Substitutions in a nanobody against an archaeal winged helix protein

The target was a winged helix DNA-binding protein from a Nitrososphaerota archaeon, possibly one domain of a longer chain.

Target sequence: MSKQKYRSEIGIVLDILNLLESGGQDGVIISAISRTANESYNSVNQRCQKLVKGGLITHERNSKNCRYAITEKGIKFAAVLRQFADTVKLLDIRY

Starting nanobody sequence: QVQLQESGGGLVQAGGSLRLSCAASGNTFDLFIMGWYRQAPGKEREFVAAISIDGITPYADSVKGRFTISRDNAKNTVYLQMNSLKPEDTAVYYCASGLEDYWGQGTQVTVSS

This is the structural model for those sequences.
């Protein structure tokens, strides 16, 4: 986090999706997602449930560990978020 | 699936104003970033403005200061307020989702001198 005191939804979602891309098919446990999102377990759980409902990630339910893996839609969505972020930086717009 | 429907286009004299609307249906992430594009005859489609769910609004240099994009998340509607219109703004205006997988049919804006 730079010197700004807020966090954007785009930034948080992109950080999570970037992390899940690195985790591949095995997915990423919720504690790693919590650290990346800088959010409590309950907040991360709610956010991940929304991402699952949106089709961006899948929940790996055959384990006591809460793991999530990125979908093809999630990969495409992350690319769109990166493009938008680049557009904002190129136009010198703070968000 | 996302559906987008534009409205508000028309004929207006130079210096006038017009407000475009884009009614959208879809889930939260399909509508996370919404945008306006335009295409004049014989030209390529160009970016006009976008708005994120966070309210971040990049604009093309050609419209900056004259156009304002906004959104009403409760209505899933995005607006483009166009002020100080010029003949160069004449085009078909399209609403699009941030994935550019979903486009409206377009609305004609004609600015007469």
């Amino acid at each position: 986090m730079s010197k700004q005191k807020y966090r954007s939804e785009i930034g948080i979602v992109l950080d999570i999706l970037n992390l899940l891309e690195s985790g591949g098919q095995d997915g990423v446990i919720i504690s790693a997602i919590s650290r990346t999102a800088n959010e409590s377990y309950n907040s991360v759980n709610q956010r991940c449930q929304k991402l699952v409902k949106g089709g961006l990630i899948t929940h790996e339910r055959n384990s006591k560990n809460c793991r999530y893996a990125i979908t093809e839609k999630g990969i495409k969505f992350a690319a769109v978020l990166r493009q938008f972020a680049d557009t904002v930086k190129l136009l010198d717009i703070r968000y | 699936q996302v559906q987008l429907q534009e409205s508000g286009g028309g004929l207006v004299q130079a210096g006038g104003s017009l407000r475009l609307s884009c009614a959208a249906s879809g889930n939260t992430f399909d509508l996370f970033i919404m945008g306006w594009y335009r295409q004049a005859p014989g030209k390529e489609r160009e970016f006009v403005a976008a708005i994120s769910i966070d309210g971040i609004t990049p604009y093309a240099d050609s419209v900056k200061g004259r156009f304002t994009i906004s959104r009403d998340n409760a209505k899933n509607t995005v607006y483009l307020q166009m002020n100080s219109l010029k003949p160069e703004d004449t085009a078909v205006y399209y609403c699009a989702s941030g994935l550019e997988d979903y486009w409206g049919q377009g609305t004609q804006v004609t600015v007469s001198s």

The site was a mostly helical surface, with hydrophobic residues such as I10, F77, V80 and F84 bordered by charged ones such as E9, K50 and K73. All three nanobody binding loops, CDR1 to CDR3, reached it. Residues are numbered sequentially along each chain, not by an antibody scheme. The structures and binding effects described here are computed predictions, not experimental findings. Each variant was made from and compared with the baseline, the best design up to that point.

The first variant was F29V+S52D. The nanobody's F29, in CDR1, lay against target residues K50, L51, L56 and F77, while its S52, in CDR2, touched I10 and F84. The pair was predicted to impair binding severely, and no reliable complex emerged. Valine may have left a gap, or aspartate may have put a charge against hydrophobic side chains.

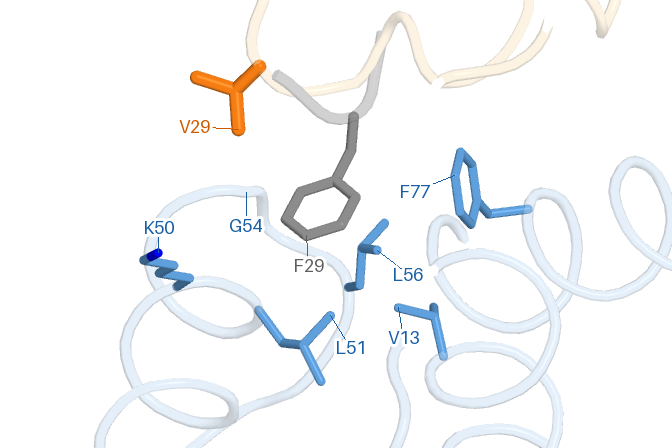
F29V near target K50, L51, L56 and F77, with the old side chain gray, the new one orange and target residues blue. Here and below, any dashes link polar atoms that lie close in one sampled model; only those that persist from model to model count as bonds in the text.

F32V changed a CDR1 ring that contacted the target's E9, I10, F77 and L81. This substitution alone was predicted to impair binding greatly and left the pose uncertain. The ring had bridged two target helices, a distance that valine was probably too short to span.

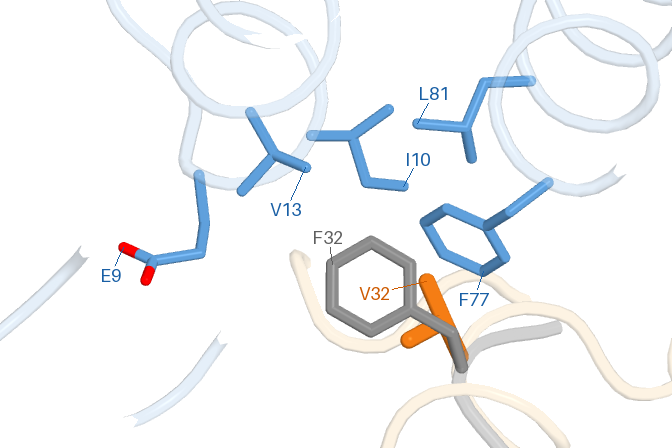
F32V beside target E9, I10, V13, F77 and L81.

F32L+L99F combined a leucine at that position with a change in CDR3, where L99 rested on the target's K76, F77 and V80. Binding was again predicted to be strongly impaired, with no dependable pose. Both new residues were hydrophobic, which suggested that shape mattered at one or both positions.

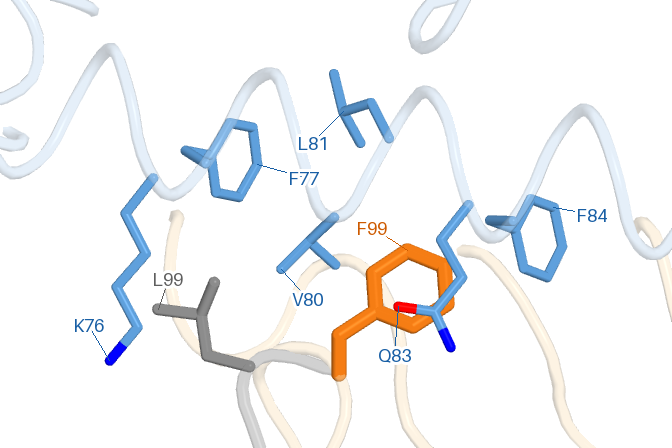
L99F near target K76, F77 and V80.

S52Q lengthened the small CDR2 residue next to the target's I10 and F84. It was predicted to impair binding sharply, and the nanobody could not be placed with confidence. A long polar side chain probably found neither room nor hydrogen-bond partners there.

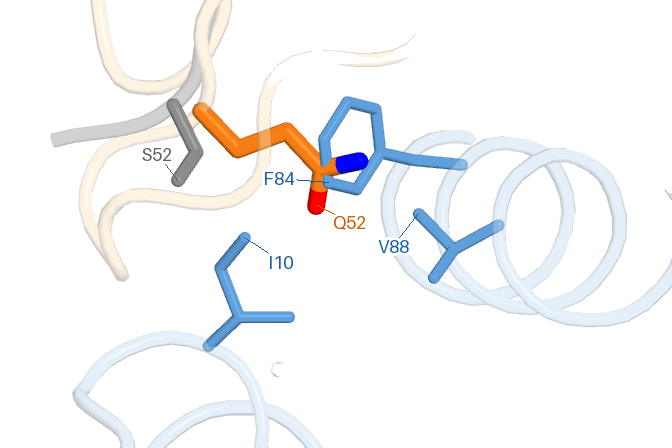
S52Q beside target I10, F84 and V88.

G98Q added a side chain in CDR3, where glycine only grazed the target's V80. It was predicted to improve binding and became the baseline. Glutamine also made only marginal contact with V80, so the contacts did not explain the gain. Replacing a flexible glycine may have steadied the loop.

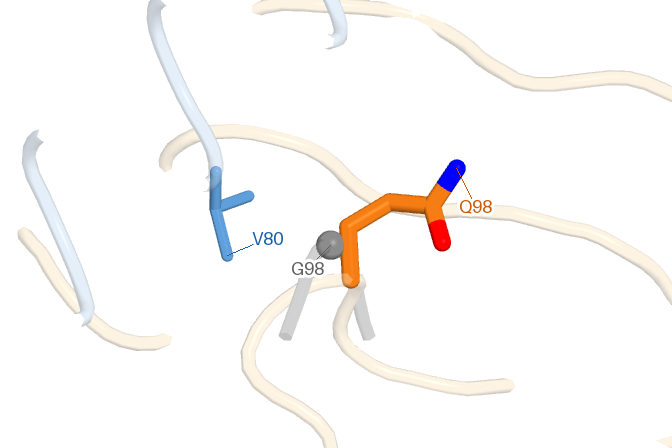
G98Q next to target V80.

D101M replaced a CDR3 aspartate that had formed a salt bridge with the target's K76 in the starting design but had no stable partner in the baseline. Predicted binding was essentially unchanged, and the substitution was not kept. Methionine reached the target's V80, but that extra contact apparently offered little net benefit.

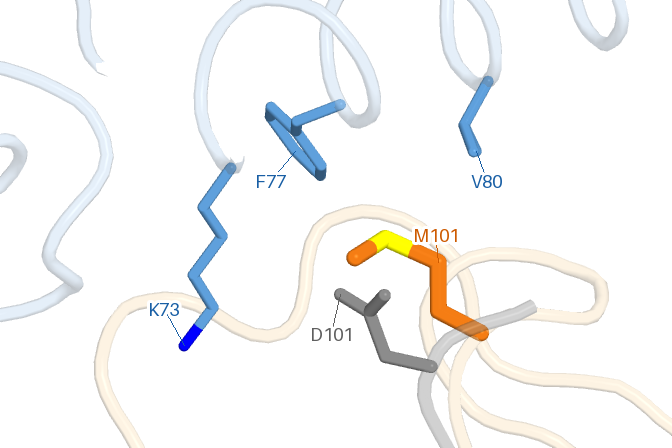
D101M with target K73, F77 and V80.

T28E+D101M paired the same methionine with a change in CDR1. Neither T28 nor D101 held a steady contact with the target. Together the substitutions were predicted to improve binding, and both joined G98Q in the baseline. E28 brushed the target's K50, M101 lay against V80, and the nanobody's F32 gained a contact with V13. Since D101M alone had been neutral, T28E probably contributed, by itself or with the methionine, perhaps through a weak attraction to the lysine.

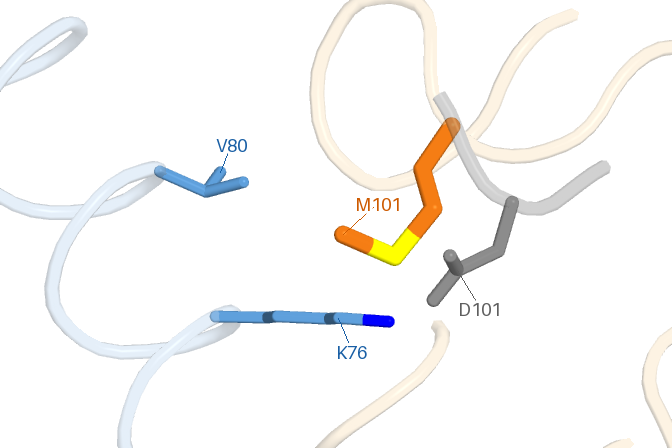
D101M with target K76 and V80.

S52T+I56V altered two CDR2 residues. In this baseline, S52 touched the target's F84, and I56 covered F84 and V88. The variant was predicted to impair binding. T52 contacted both I10 and F84, but V56 lost its predecessor's two partners and met Y95 instead. Less coverage of this hydrophobic patch, or crowding by threonine, could have been responsible.

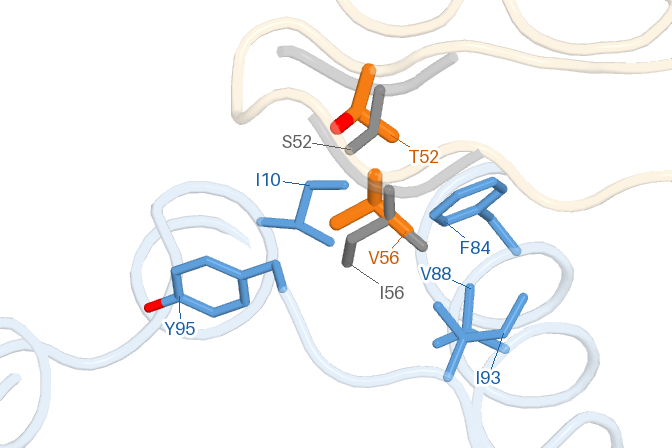
S52T+I56V among target I10, F84, V88 and Y95.

F29Y+I56P added a hydroxyl to the ring lying against the target's K50, L51, L56 and F77, and put proline in place of the isoleucine over F84 and V88. These changes were predicted to impair binding. Y29 kept all four partners, whereas P56 retained only V88, and the nanobody's F32 traded V13 for L81. Position 56 had again lost F84, a plausible cause, although burying the tyrosine hydroxyl may also have carried a cost.

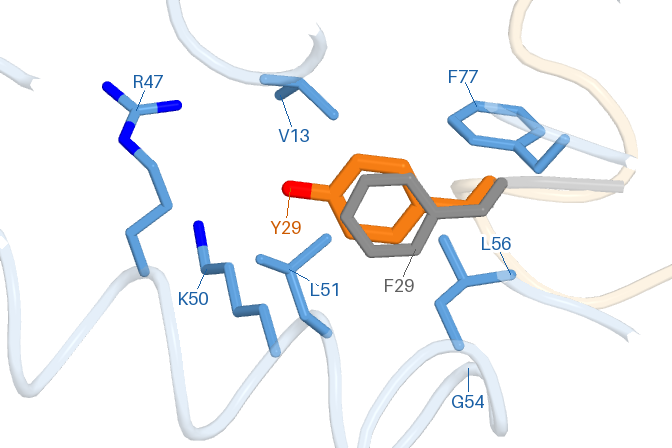
F29Y near target K50, L51, L56 and F77.

In F32W+D54Y, both residues grew larger. F32 now touched the target's E9, I10, V13 and F77. D54, in CDR2, sat against S8 and E9 and hydrogen-bonded to the backbone of E9 and I10. The pair was predicted to impair binding drastically and gave no trustworthy pose. Tryptophan may have overfilled its space, and tyrosine was unlikely to reproduce the aspartate's hydrogen bonds.

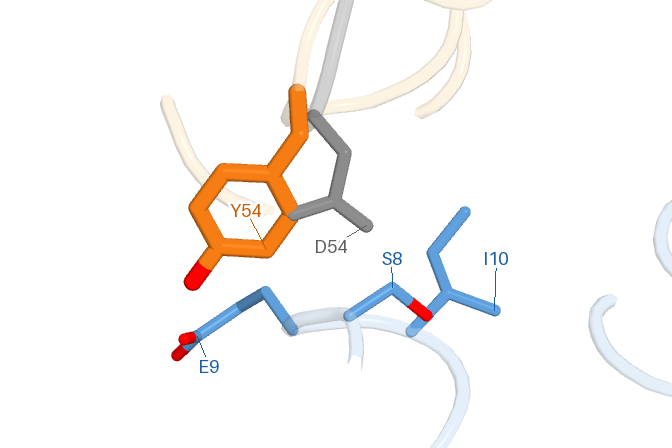
D54Y beside target S8, E9 and I10.

D54T changed only the aspartate bonded to the backbone of the target's E9 and I10. It too was predicted to impair binding severely, with no well-defined complex. Those target residues lie at the start of a helix, where exposed backbone NH groups favor a negatively charged acceptor. Threonine probably lacked both the charge and the reach to cap the helix.

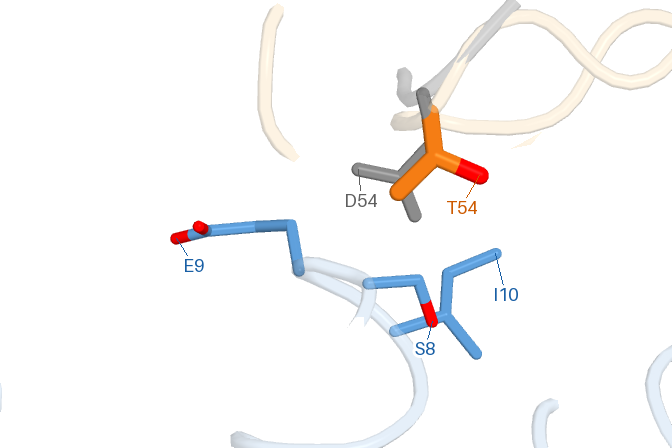
D54T beside target S8, E9 and I10.

S52L+D54N placed leucine at the serine touching the target's F84, and an amide at the aspartate bonded to E9 and I10. Predicted binding was greatly impaired, and the pose was unresolved. Leucine may have been too bulky, as suspected for glutamine, while asparagine preserved the aspartate's shape but gave up its charge.

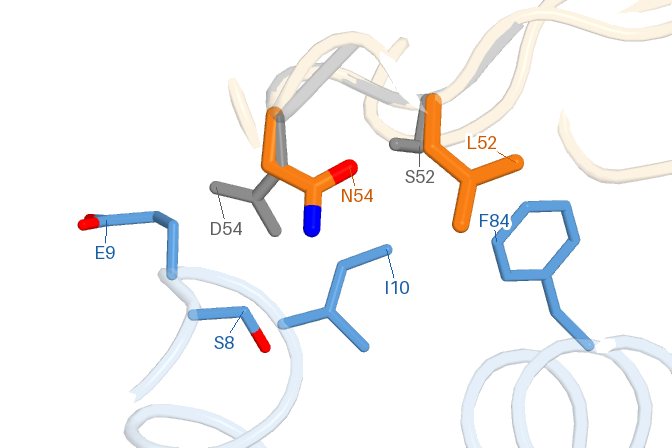
S52L+D54N among target S8, E9, I10 and F84.

I53K+L99W changed a CDR2 residue that only skimmed the target's E9 and I10, together with the CDR3 leucine, which now lay on V80 and Q83. The variant was predicted to impair binding heavily and yielded no credible pose. Any attraction between lysine and the target's E9 was apparently insufficient. Tryptophan may have been too large, though its effect was not isolated.

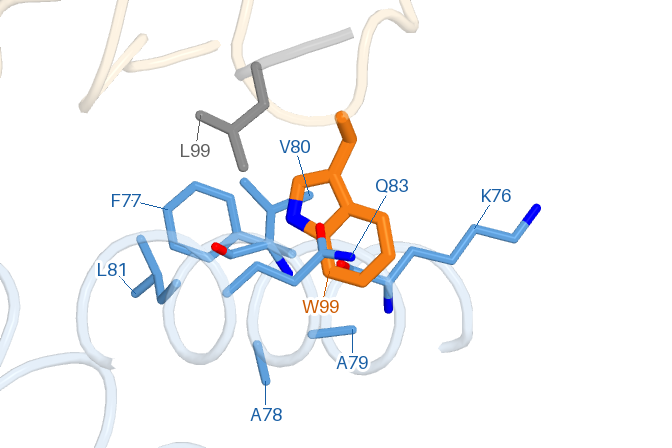
L99W near target F77, V80 and Q83.

E28I+Q98L made two polar positions hydrophobic. E28 lightly touched the target's K50, and Q98 had by now settled against F77 and V80. The pair was predicted to improve binding and was carried into the baseline. I28 made no steady contact, while L98 kept both of glutamine's partners. Elsewhere, the nanobody's I33 gained the target's I10, and its F32 lost E9. Leucine plausibly suited the nonpolar F77 and V80 better than an amide did, but neither substitution was tested alone. A charge at position 28 appeared dispensable in this setting.

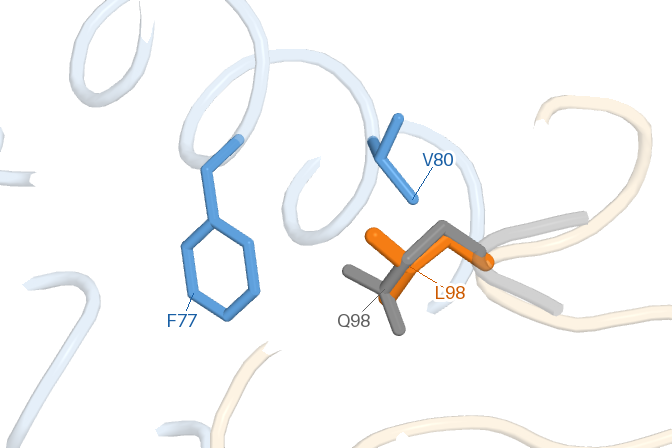
Q98L against target F77 and V80.

F32L+I33L altered neighbors in CDR1. F32 contacted the target's I10, V13 and F77, and I33 touched I10 and F84. This variant was predicted to impair binding markedly, a large loss that left no reliable pose. Losing the ring was a likely cause, given F32V, although the different branching of L33 could also have disturbed the fit.

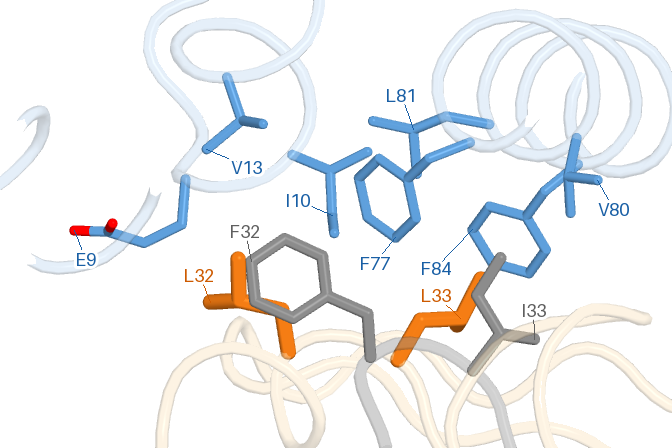
F32L+I33L among target I10, V13, F77 and F84.

F29L+D54N replaced the ring against the target's K50, L51, L56 and F77, along with the aspartate bonded to E9 and I10. Binding was predicted to be severely impaired, and the nanobody's placement was uncertain. Reduced packing at position 29, a weaker helix cap, or both could have accounted for it.

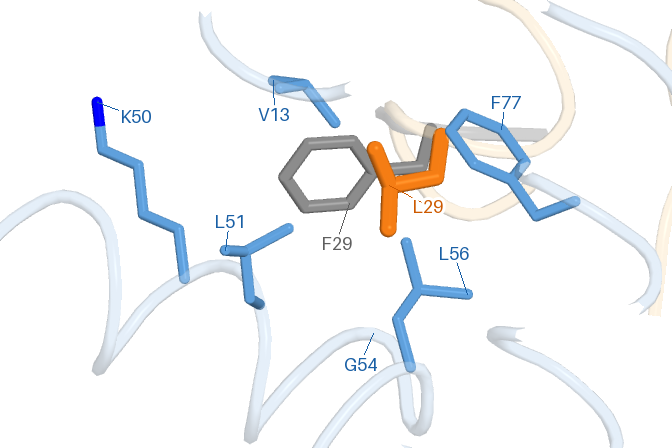
F29L near target K50, L51, L56 and F77.

L98F+L99T changed both CDR3 leucines. L98 rested on the target's F77 and V80, and L99 on V80, Q83 and F84. The substitutions were predicted to impair binding. F98 only grazed V80, T99 touched just F77, and the nanobody's I53 picked up E9. The loop covered less of the helix, suggesting that two leucines fitted it better than a rigid ring and a short polar residue.

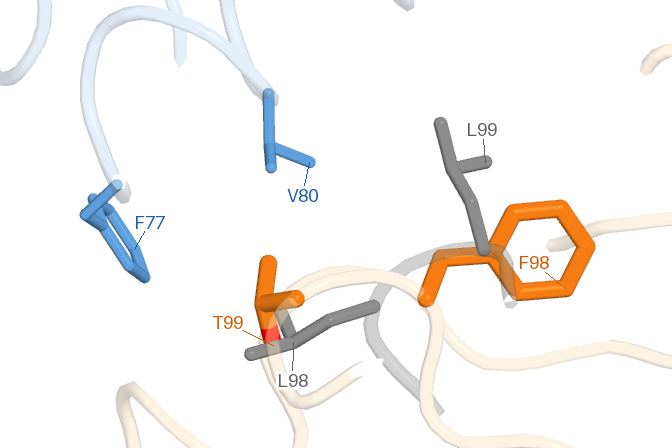
L98F+L99T beside target F77 and V80.

I33K+D54S replaced the isoleucine against the target's I10 and F84 and the aspartate bonded to the backbone of E9 and I10. It was predicted to impair binding greatly, and no convincing complex formed in the model. Lysine would have brought a charge into a hydrophobic patch, and serine was probably a poor substitute for the carboxylate.

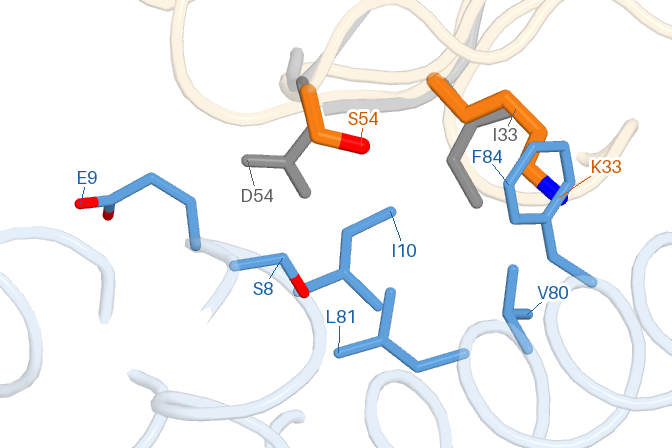
I33K+D54S among target S8, E9, I10 and F84.

The best design was therefore the baseline established by E28I+Q98L, which carried T28I+G98L+D101M relative to the start. It was predicted to improve binding greatly over the starting nanobody, with a confidently modelled interface.

Final nanobody sequence: QVQLQESGGGLVQAGGSLRLSCAASGNIFDLFIMGWYRQAPGKEREFVAAISIDGITPYADSVKGRFTISRDNAKNTVYLQMNSLKPEDTAVYYCASLLEMYWGQGTQVTVSS

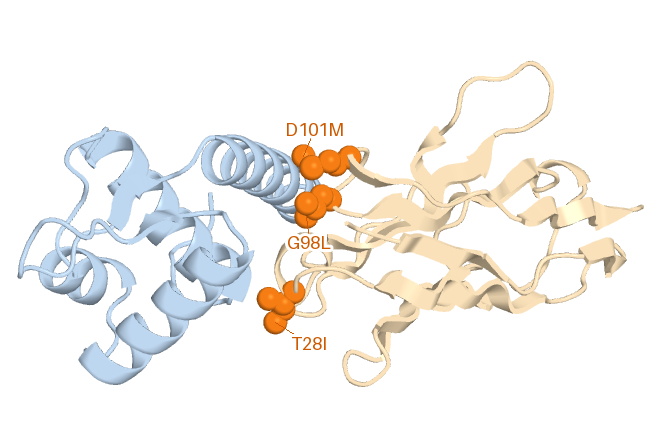
The final complex, with the target pale blue, the nanobody pale orange and side chains that differ from the start as orange spheres.

For this target, the predictions favored closely fitted hydrophobic side chains with polar anchors at the edges. The clearest preferences in the nanobody were phenylalanine at 32, against the target's I10, V13 and F77, aspartate at 54, bonded to the backbone of E9 and I10, and a small serine at 52 beside F84. Combined substitutions gave less direct support for phenylalanine at 29, isoleucines at 33 and 56, and leucines at 98 and 99 along the helix bearing F77, V80 and F84. The nanobody's D30 salt bridge to K73 and P58 contact with F84 were present but untested, while positions 28 and 101 made no steady contact in the final model. The predictions argued against shrinking the CDR1 rings, removing the carboxylate at 54, enlarging position 52, and bringing charges or bulky rings into positions already well packed.